# Substitutions in a nanobody against a Kribbella SseB-like protein

The target is a type III secretion system SseB-like protein from Kribbella.

Target sequence: MSEYLVAPMEEPDWVVSAEELAAALRERWPLARVGLGAVEGSSMLLEALIPLQPAPRELGVALSGTGQAVTLEPADLEAAAEFAVWFAGTLLPGRGIHLIEPGSMRSVEIVAGVSADEVRAGLT

Starting nanobody, numbered sequentially along the chain: QVQLQESGGGLVQPGGSLRLSCAASGSLTSILAMGWYRQTPGNQRELVATIRGDGKIKYADSLKGRFTISRENAENTVYLQMNSLKPEDTAIYYCKYSNIDSPGDPAYYWGQGTQVTVSS

Predicted complex (target, then binder):
């Protein structure tokens, strides 16, 4: 199990709506457990846990308090790459974001039309 | 809280060289990029050079070949070597660090700026 980040390299002029992300997550992954964080002490606008196939794979998703970054934990690279491509295409079309491996800080830009396989290959 | 300290600016003759440095204090664990920007009066800050956490480097097209960005990982220090300086390089130079702070919040830190003046 690993952790990944989805974030811009340049300071963005956008904020992802937690409500829109929640709706999109539920549409794409009907079994996702999605919670909107708005309680005192919470720094995340949204947290979700997505069961994946084959069990017991899962993808944890957390939208940062700024709405400008997503932490993926737990995640494997395949799930992280699929999420990053879907996230960029669905919520941030035409915007610059990267899938980032913490520690090494290796990253792959999520360009229009890129496949999850191409993104995964960029971090192997 | 991260604080950035630039040094190395000053007055230099055309054709001369300067080396700027920017050191970050505080804990930086997820540095996305470090870089240099410059600003002249009445204009917005413009990119000079960046180096990403993975080492990928980008320069403004107009500055290729004269400026070199580098980093020292152990001290979170970024450098800008400026050669063949021209009067049009006169500006305030700012370092910028882009980081993911805990717990996953993007953060952008700017230095206070250092003046570079190129004149005879």
């Amino acid at each position: 199990m690993s952790e990944y980040l989805v974030a811009p390299m340049e300071e963005p002029d956008w904020v992802v709506s937690a409500e829109e992300l929640a709706a999109a997550l539920r549409e794409r992954w009907p079994l996702a457990r999605v919670g909107l964080g708005a309680v005192e002490g919470s720094s995340m606008l949204l947290e979700a846990l997505i069961p994946l196939q084959p069990a017991p794979r899962e993808l944890g998703v957390a939208l940062s308090g700024t709405g400008q970054a997503v932490t993926l934990e737990p995640a494997d690279l395949e799930a992280a790459a699929e999420f990053a491509v879907w996230f960029a295409g669905t919520l941030l079309p035409g915007r610059g974001i990267h899938l980032i491996e913490p520690g090494s800080m290796r990253s792959v830009e999520i360009v229009a039309g890129v496949s999850a396989d191409e993104v995964r290959a960029g971090l192997t | 809280q991260v604080q950035l300290q630039e040094s190395g600016g000053g007055l230099v003759q055309p054709g001369g060289s300067l080396r700027l440095s920017c050191a970050a204090s505080g804990s930086l664990t997820s540095i996305l990029a470090m870089g240099w920007y410059r600003q002249t009066p009445g204009n917005q800050r413009e990119l000079v050079a960046t180096i990403r956490g993975d080492g990928k480097i980008k320069y403004a097209d107009s500055l290729k070949g004269r400026f070199t960005i580098s980093r020292e990982n152990a001290e979170n220090t970024v450098y800008l070597q400026m050669n063949s300086l021209k009067p049009e390089d006169t500006a305030i130079y700012y370092c910028k660090y882009s980081n993911i702070d805990s717990p996953g919040d993007p953060a952008y830190y700017w230095g206070q700026g250092t003046q570079v003046t190129v004149s005879s």

Every structure and outcome here is a computer prediction, with no lab measurement behind it.

## Round 1

How do S30->R, D54->F and I100->W alter the way the binder recognises the target?

Predicted recognition worsens. In the starting design, S30 grazes target M105, D54 lies against target R106, and binder I100 meets target L5. Larger side chains may crowd these sites, but the variant cannot be placed reliably. The starting design remains the reference, meaning the best so far.

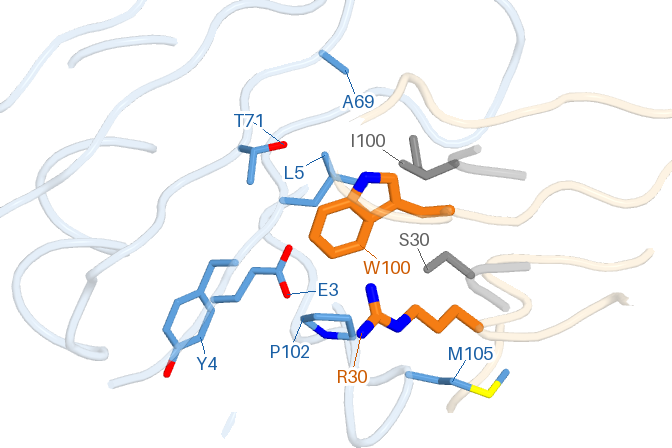
Binder I100->W and S30->R near target L5, P102 and M105, with old side chains gray, new ones orange and target residues blue. Throughout, dashed lines are the polar contacts of just the one model drawn; the text goes by what most predictions agree on, which may be fewer bonds.

## Round 2

Would I31->S and I100->D strengthen the binder's grip?

No, the modelled grip weakens, and no dependable complex emerges. Both substitutions replace a hydrophobic side chain with a polar one, which probably suits neither target M105 nor L5.

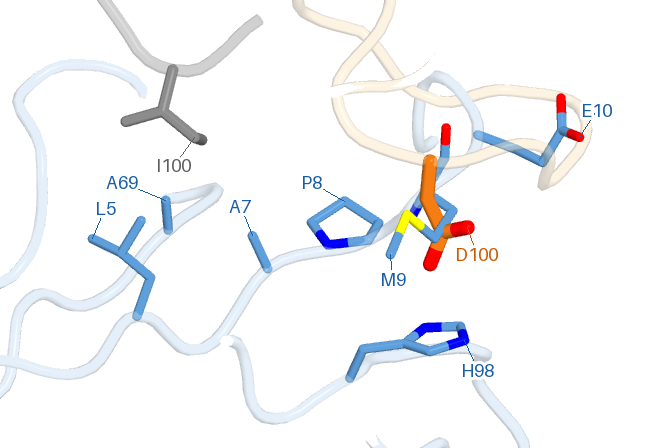
Binder I100->D, overlaid on the reference pose, near target L5, A7 and M9.

## Round 3

Do S30->K, D54->L and P103->Q affect binding?

They seem to: predicted binding weakens. The binder gives up an acid beside target R106 and a proline that brushes target S43 and M44. Without a reliable structure, the cause stays open.

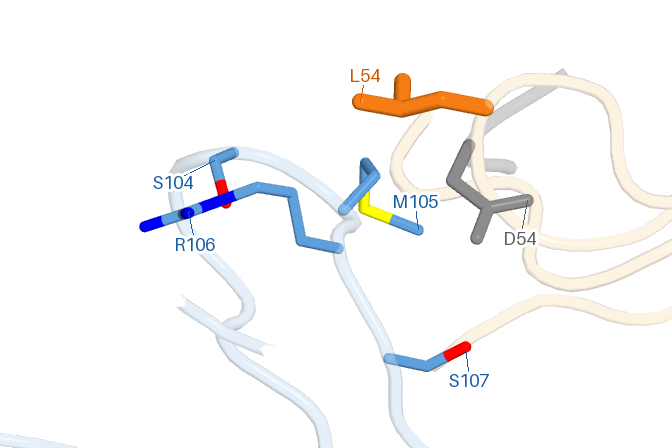
Binder D54->L beside target M105, R106 and S107.

## Round 4

Does the variant with D54->W and Y108->W retain less affinity than the reference?

Yes, it is predicted to retain less. Binder Y108 rests along target E10, E11 and P12. Tryptophan may be too bulky there or beside target R106, though its placement is uncertain.

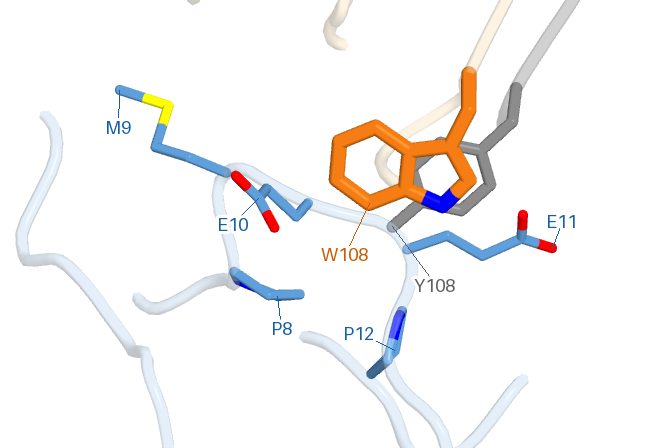
Binder Y108->W beside target P8 through P12.

## Round 5

What impact do K96->D, I100->W and P103->N have on binding strength?

Computed binding strength decreases. Binder K96 lightly touches target E10 and E11, which could repel an aspartate. With three substitutions and no trustworthy pose, that remains an inference.

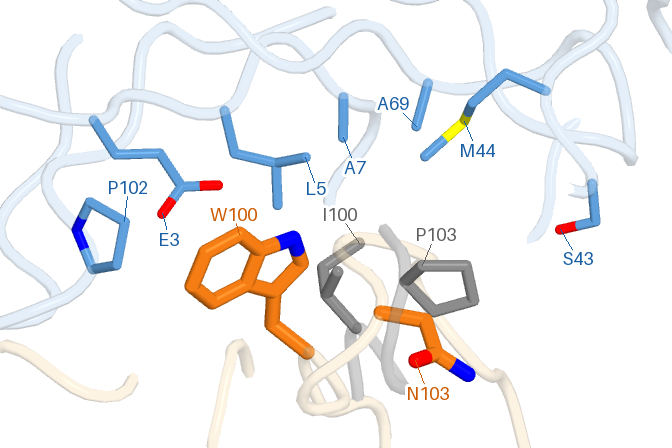
Binder I100->W and P103->N near target L5, S43 and M44.

## Round 6

How is binding affected by S30->N and A33->L?

Positively, and by a large predicted margin. In the first binding loop, CDR1, N30 settles against target M105, which serine only grazed. L33 reaches target E10, where alanine had no steady contact, and binder K96 gains a salt bridge to E10. The larger side chains plausibly fill gaps, though neither can be credited alone. Both enter the reference.

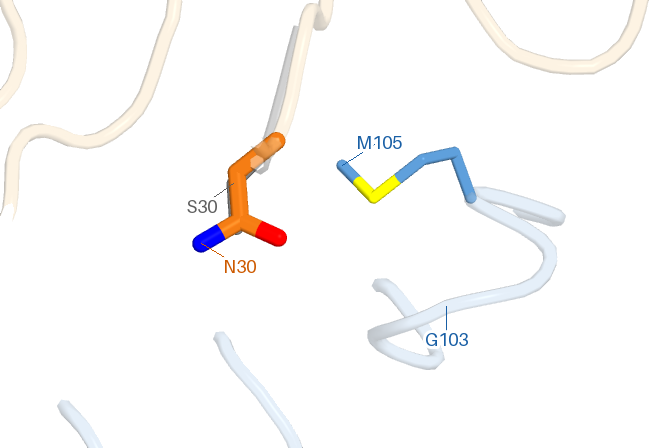
Binder S30->N near target G103 and M105.

## Round 7

How does D54->E alter recognition of the target?

Predicted recognition worsens. In CDR2, D54 now lies against target M105 and R106, whereas glutamate keeps only R106. The charge is the same, so the extra length seems to fit less well. D54 stays.

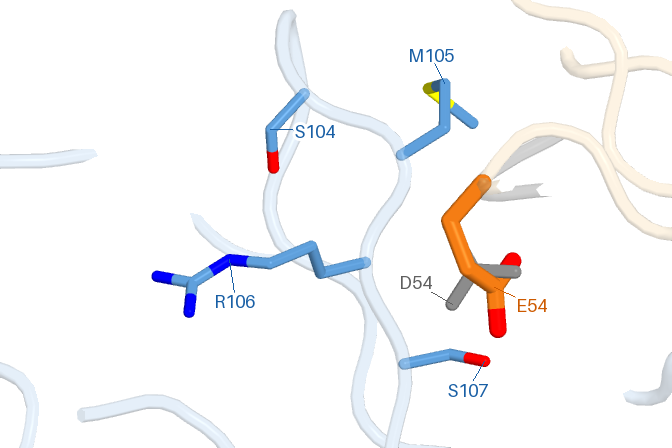
Binder D54->E beside target M105 and R106.

## Round 8

Would S98->D, D105->S and Y108->H strengthen the grip?

No, the modelled grip weakens sharply. In the reference's CDR3, S98 hydrogen-bonds to the backbone of target M9, D105 bonds to target S64, G65 and T66, and Y108 covers target E10 through P12. All these contacts are at risk, but the variant has no reliable pose to show which fail.

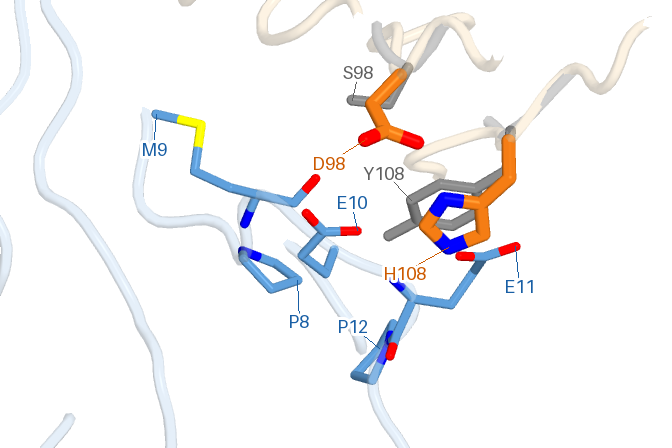
Binder Y108->H and S98->D, overlaid on the reference pose, near target P8 through P12.

## Round 9

Do S98->D, D105->G and Y108->N affect binding?

They seem to: predicted binding weakens greatly, again without a dependable structure. Glycine has no side chain to bond with, and asparagine lacks tyrosine's broad ring. Binder D98, shared with round 8, may also be unwelcome near acidic target E10.

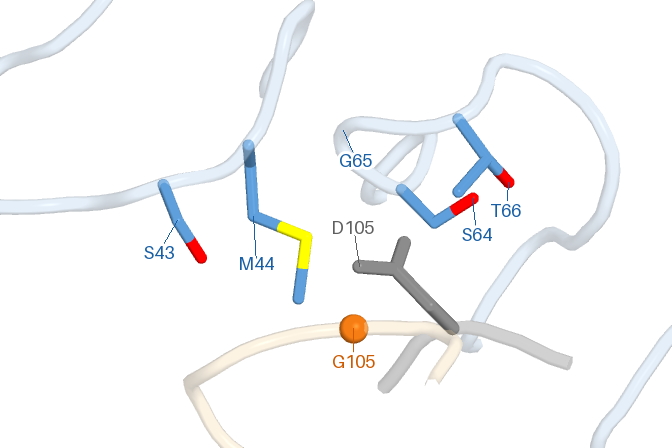
Binder D105->G near target S64, G65 and T66.

## Round 10

Does the variant with L32->Y and L33->I retain less affinity than the reference?

Yes, far less is predicted. Binder L32 nestles against target I100 and M105, and L33 against target E10. A bulky ring or a branch nearer the backbone could spoil this fit, though the new contacts cannot be established.

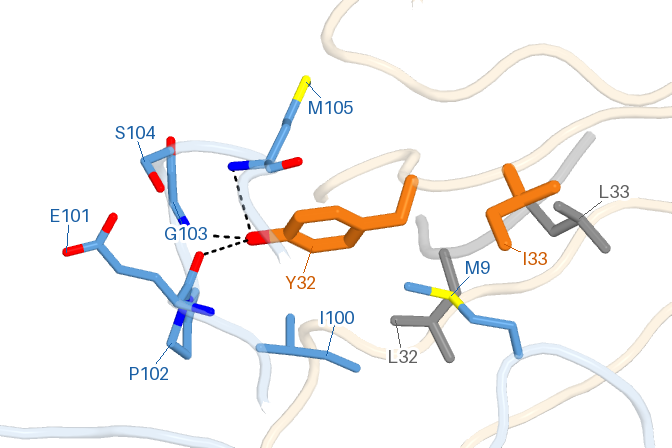
Binder L32->Y and L33->I near target M9, I100 and M105.

## Round 11

What impact does I31->L have on binding strength?

Computed binding strength increases, and L31 joins the reference. Either side chain only skims target M105, so direct contact does not explain the gain. Elsewhere, binder P103 now meets target M44 and binder P106 meets target T66, while D105 loses its hydrogen bond to target S64. The loops may be settling differently.

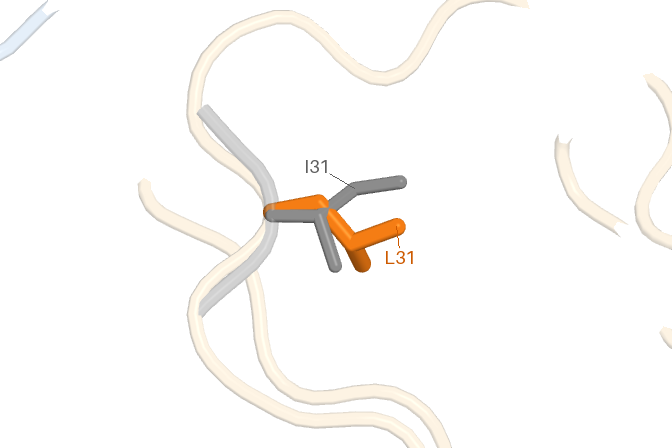
Binder I31->L, with no target residue close enough to draw.

## Round 12

How is binding affected by R52->K and P106->L?

Negatively, in the prediction, so the reference stands. Lysine keeps a hydrogen bond to target S107 but loses arginine's bond to that residue's backbone. Binder position 106 moves from target T66, Q68 and A69 to L5 and A7.

Binder L32 and K96 gain contact with target M9, while L33, P103 and D105 let go of target E10, M44 and G65, respectively. The losses apparently outweigh the gains.

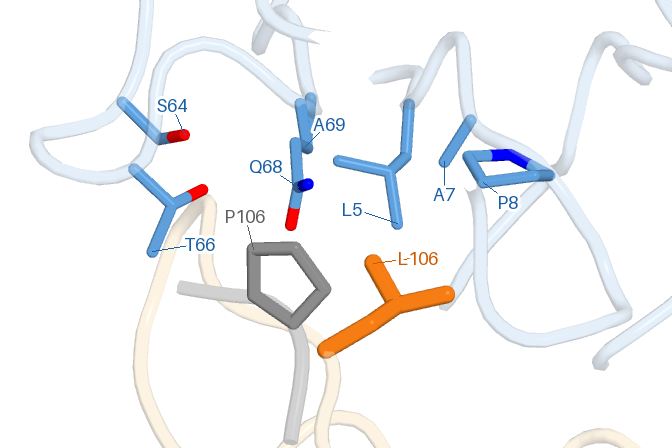
Binder P106->L among target L5, A7, T66, Q68 and A69.

## Round 13

How do G53->A and S102->G alter recognition?

Predicted recognition worsens. Binder A53 makes fuller contact with target M105, and position 102 has no steady partner either way. However, binder K96 loses the reference's salt bridge to target E11, which may cost more than the methyl group adds.

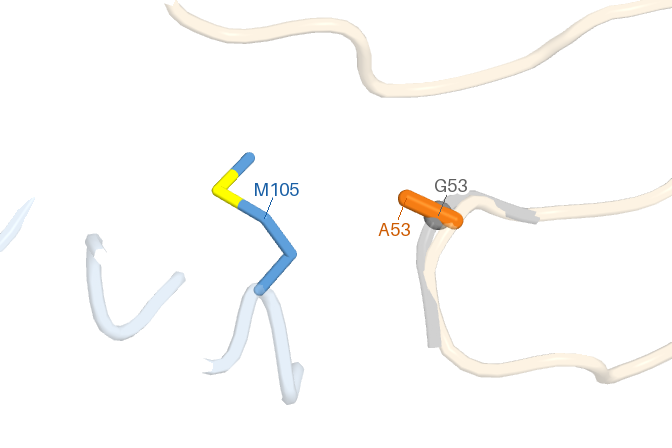
Binder G53->A beside target M105.

## Round 14

Would D54->M strengthen the grip?

No, the modelled grip is much weaker, and the binder cannot be placed reliably. Methionine is longer than aspartate and uncharged. Together with round 7, this suggests that both shortness and negative charge matter beside target R106.

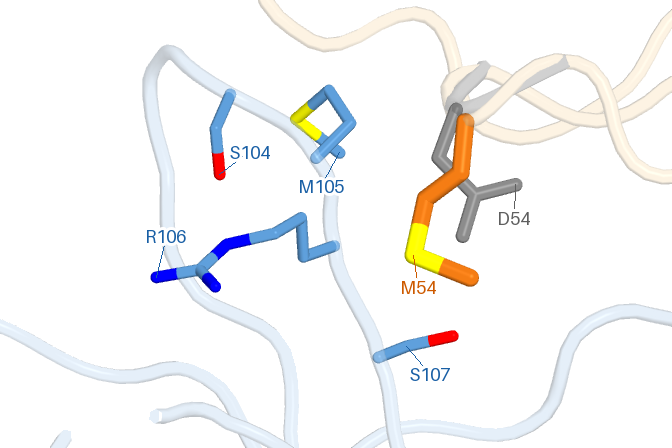
Binder D54->M, overlaid on the reference pose, near target M105 and R106.

## Round 15

Do D54->E and S98->V affect binding?

They seem to: predicted binding weakens. E54 still meets target R106, while V98 cannot make serine's hydrogen bond to the target M9 backbone. Binder K96 bonds there instead, but contacts with target E10, G65 and T66 are lost. Round 7 makes glutamate a suspect, though the two effects are not separated here.

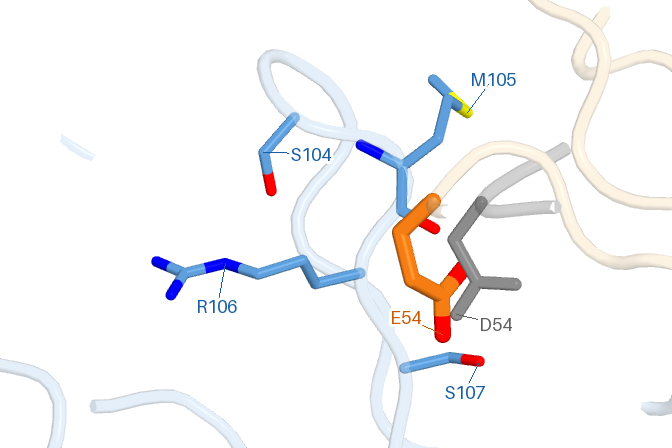
Binder D54->E near target S104 through S107.

## Round 16

Does the variant with G53->R, K96->G and S98->A retain less affinity than the reference?

Yes, it is expected to retain far less. It removes the side chains that form salt bridges to target E10 and E11 and bond to target M9, and adds bulk near target M105. Any of these could matter, and no dependable pose distinguishes them.

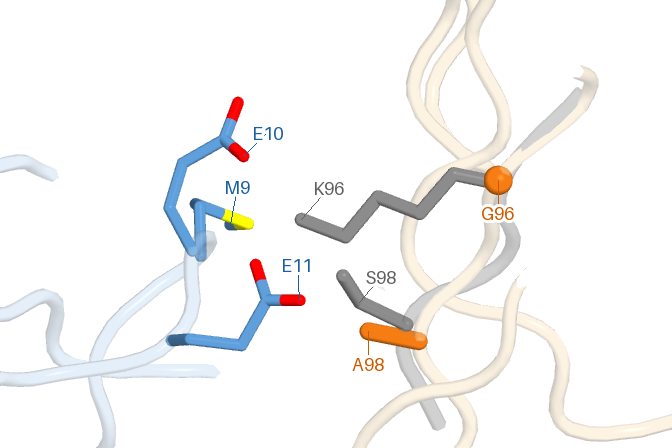
Binder K96->G and S98->A, overlaid on the reference pose, near target M9, E10 and E11.

## Round 17

What impact do R52->K, S98->V and P106->L have on binding strength?

Computed binding strength increases, and all three enter the reference. As in round 12, K52 bonds to target S107, L106 rests on target L5 and A7, and L32 and K96 engage target M9. Binder I100 also gains target P102, while L33 and D105 release target E10 and G65.

Only V98 distinguishes this variant from that of round 12, so it turns a loss into a gain in this setting. It hardly touches target M9 and may instead help shape CDR3.

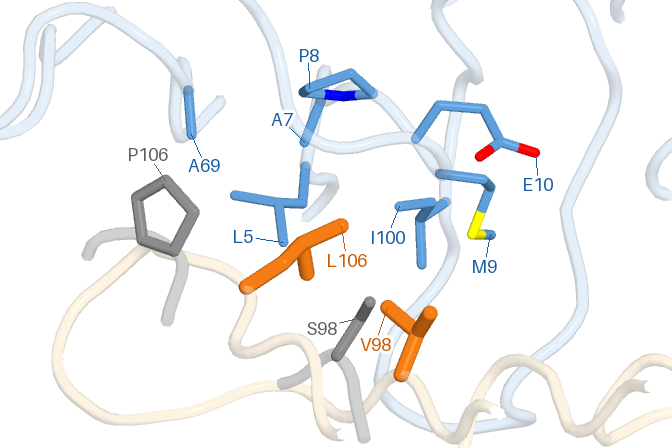
Binder P106->L and S98->V near target L5, A7 and M9.

## Round 18

How is binding affected by N99->S?

It isn't, really, according to the prediction. Neither side chain has a steady target contact, and binder L106 loses touch with target L5 at no evident cost. The reference keeps N99.

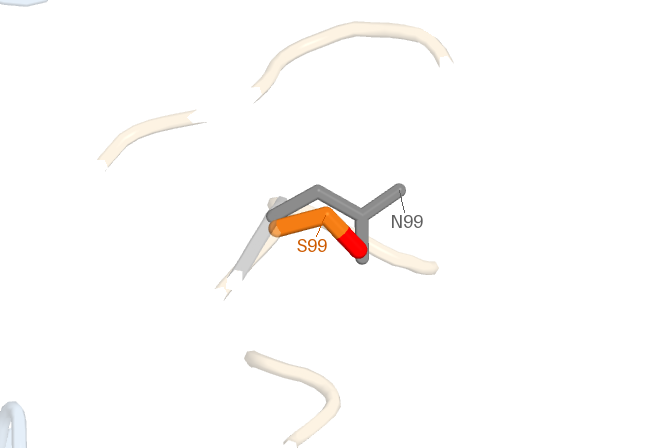
Binder N99->S, with no target residue close enough to draw.

## Which design comes out best?

The round 17 design carries S30->N, I31->L, A33->L, R52->K, S98->V and P106->L. It is predicted to bind far better than the start, with moderate confidence in its interface.

Final sequence: QVQLQESGGGLVQPGGSLRLSCAASGSLTNLLLMGWYRQTPGNQRELVATIKGDGKIKYADSLKGRFTISRENAENTVYLQMNSLKPEDTAIYYCKYVNIDSPGDLAYYWGQGTQVTVSS

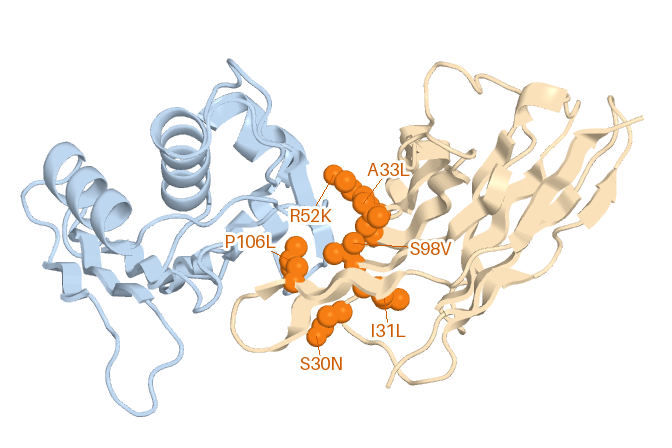
The final complex, with the target pale blue, the binder pale orange and side chains that differ from the start as orange spheres.

## What does this target want from a binder?

Along the target's P8 to P12 loop, the predictions favor a positive K96 to pair with target E10 and an aromatic Y108 to cover the loop. Framework residues Y37 and W110 add hydrogen bonds to target E10 and E11.

On the target's hydrophobic strands, they favor aliphatic side chains: binder L32 against target I100 and M105, and binder I100 and L106 around target L5. Leucine is also preferred to isoleucine at binder position 31.

Around these patches, they favor polar residues: N30 on target M105, K52 bonding to target S107, a short acidic D54 beside target R106, and D105 bonding to target S64 and T66.

The predictions argue against lengthening binder position 54, changing L32 and L33 together, or stripping several CDR3 contacts at once. They also favor keeping K52, V98 and L106 as a set, since the lysine and leucine together help only when the valine accompanies them.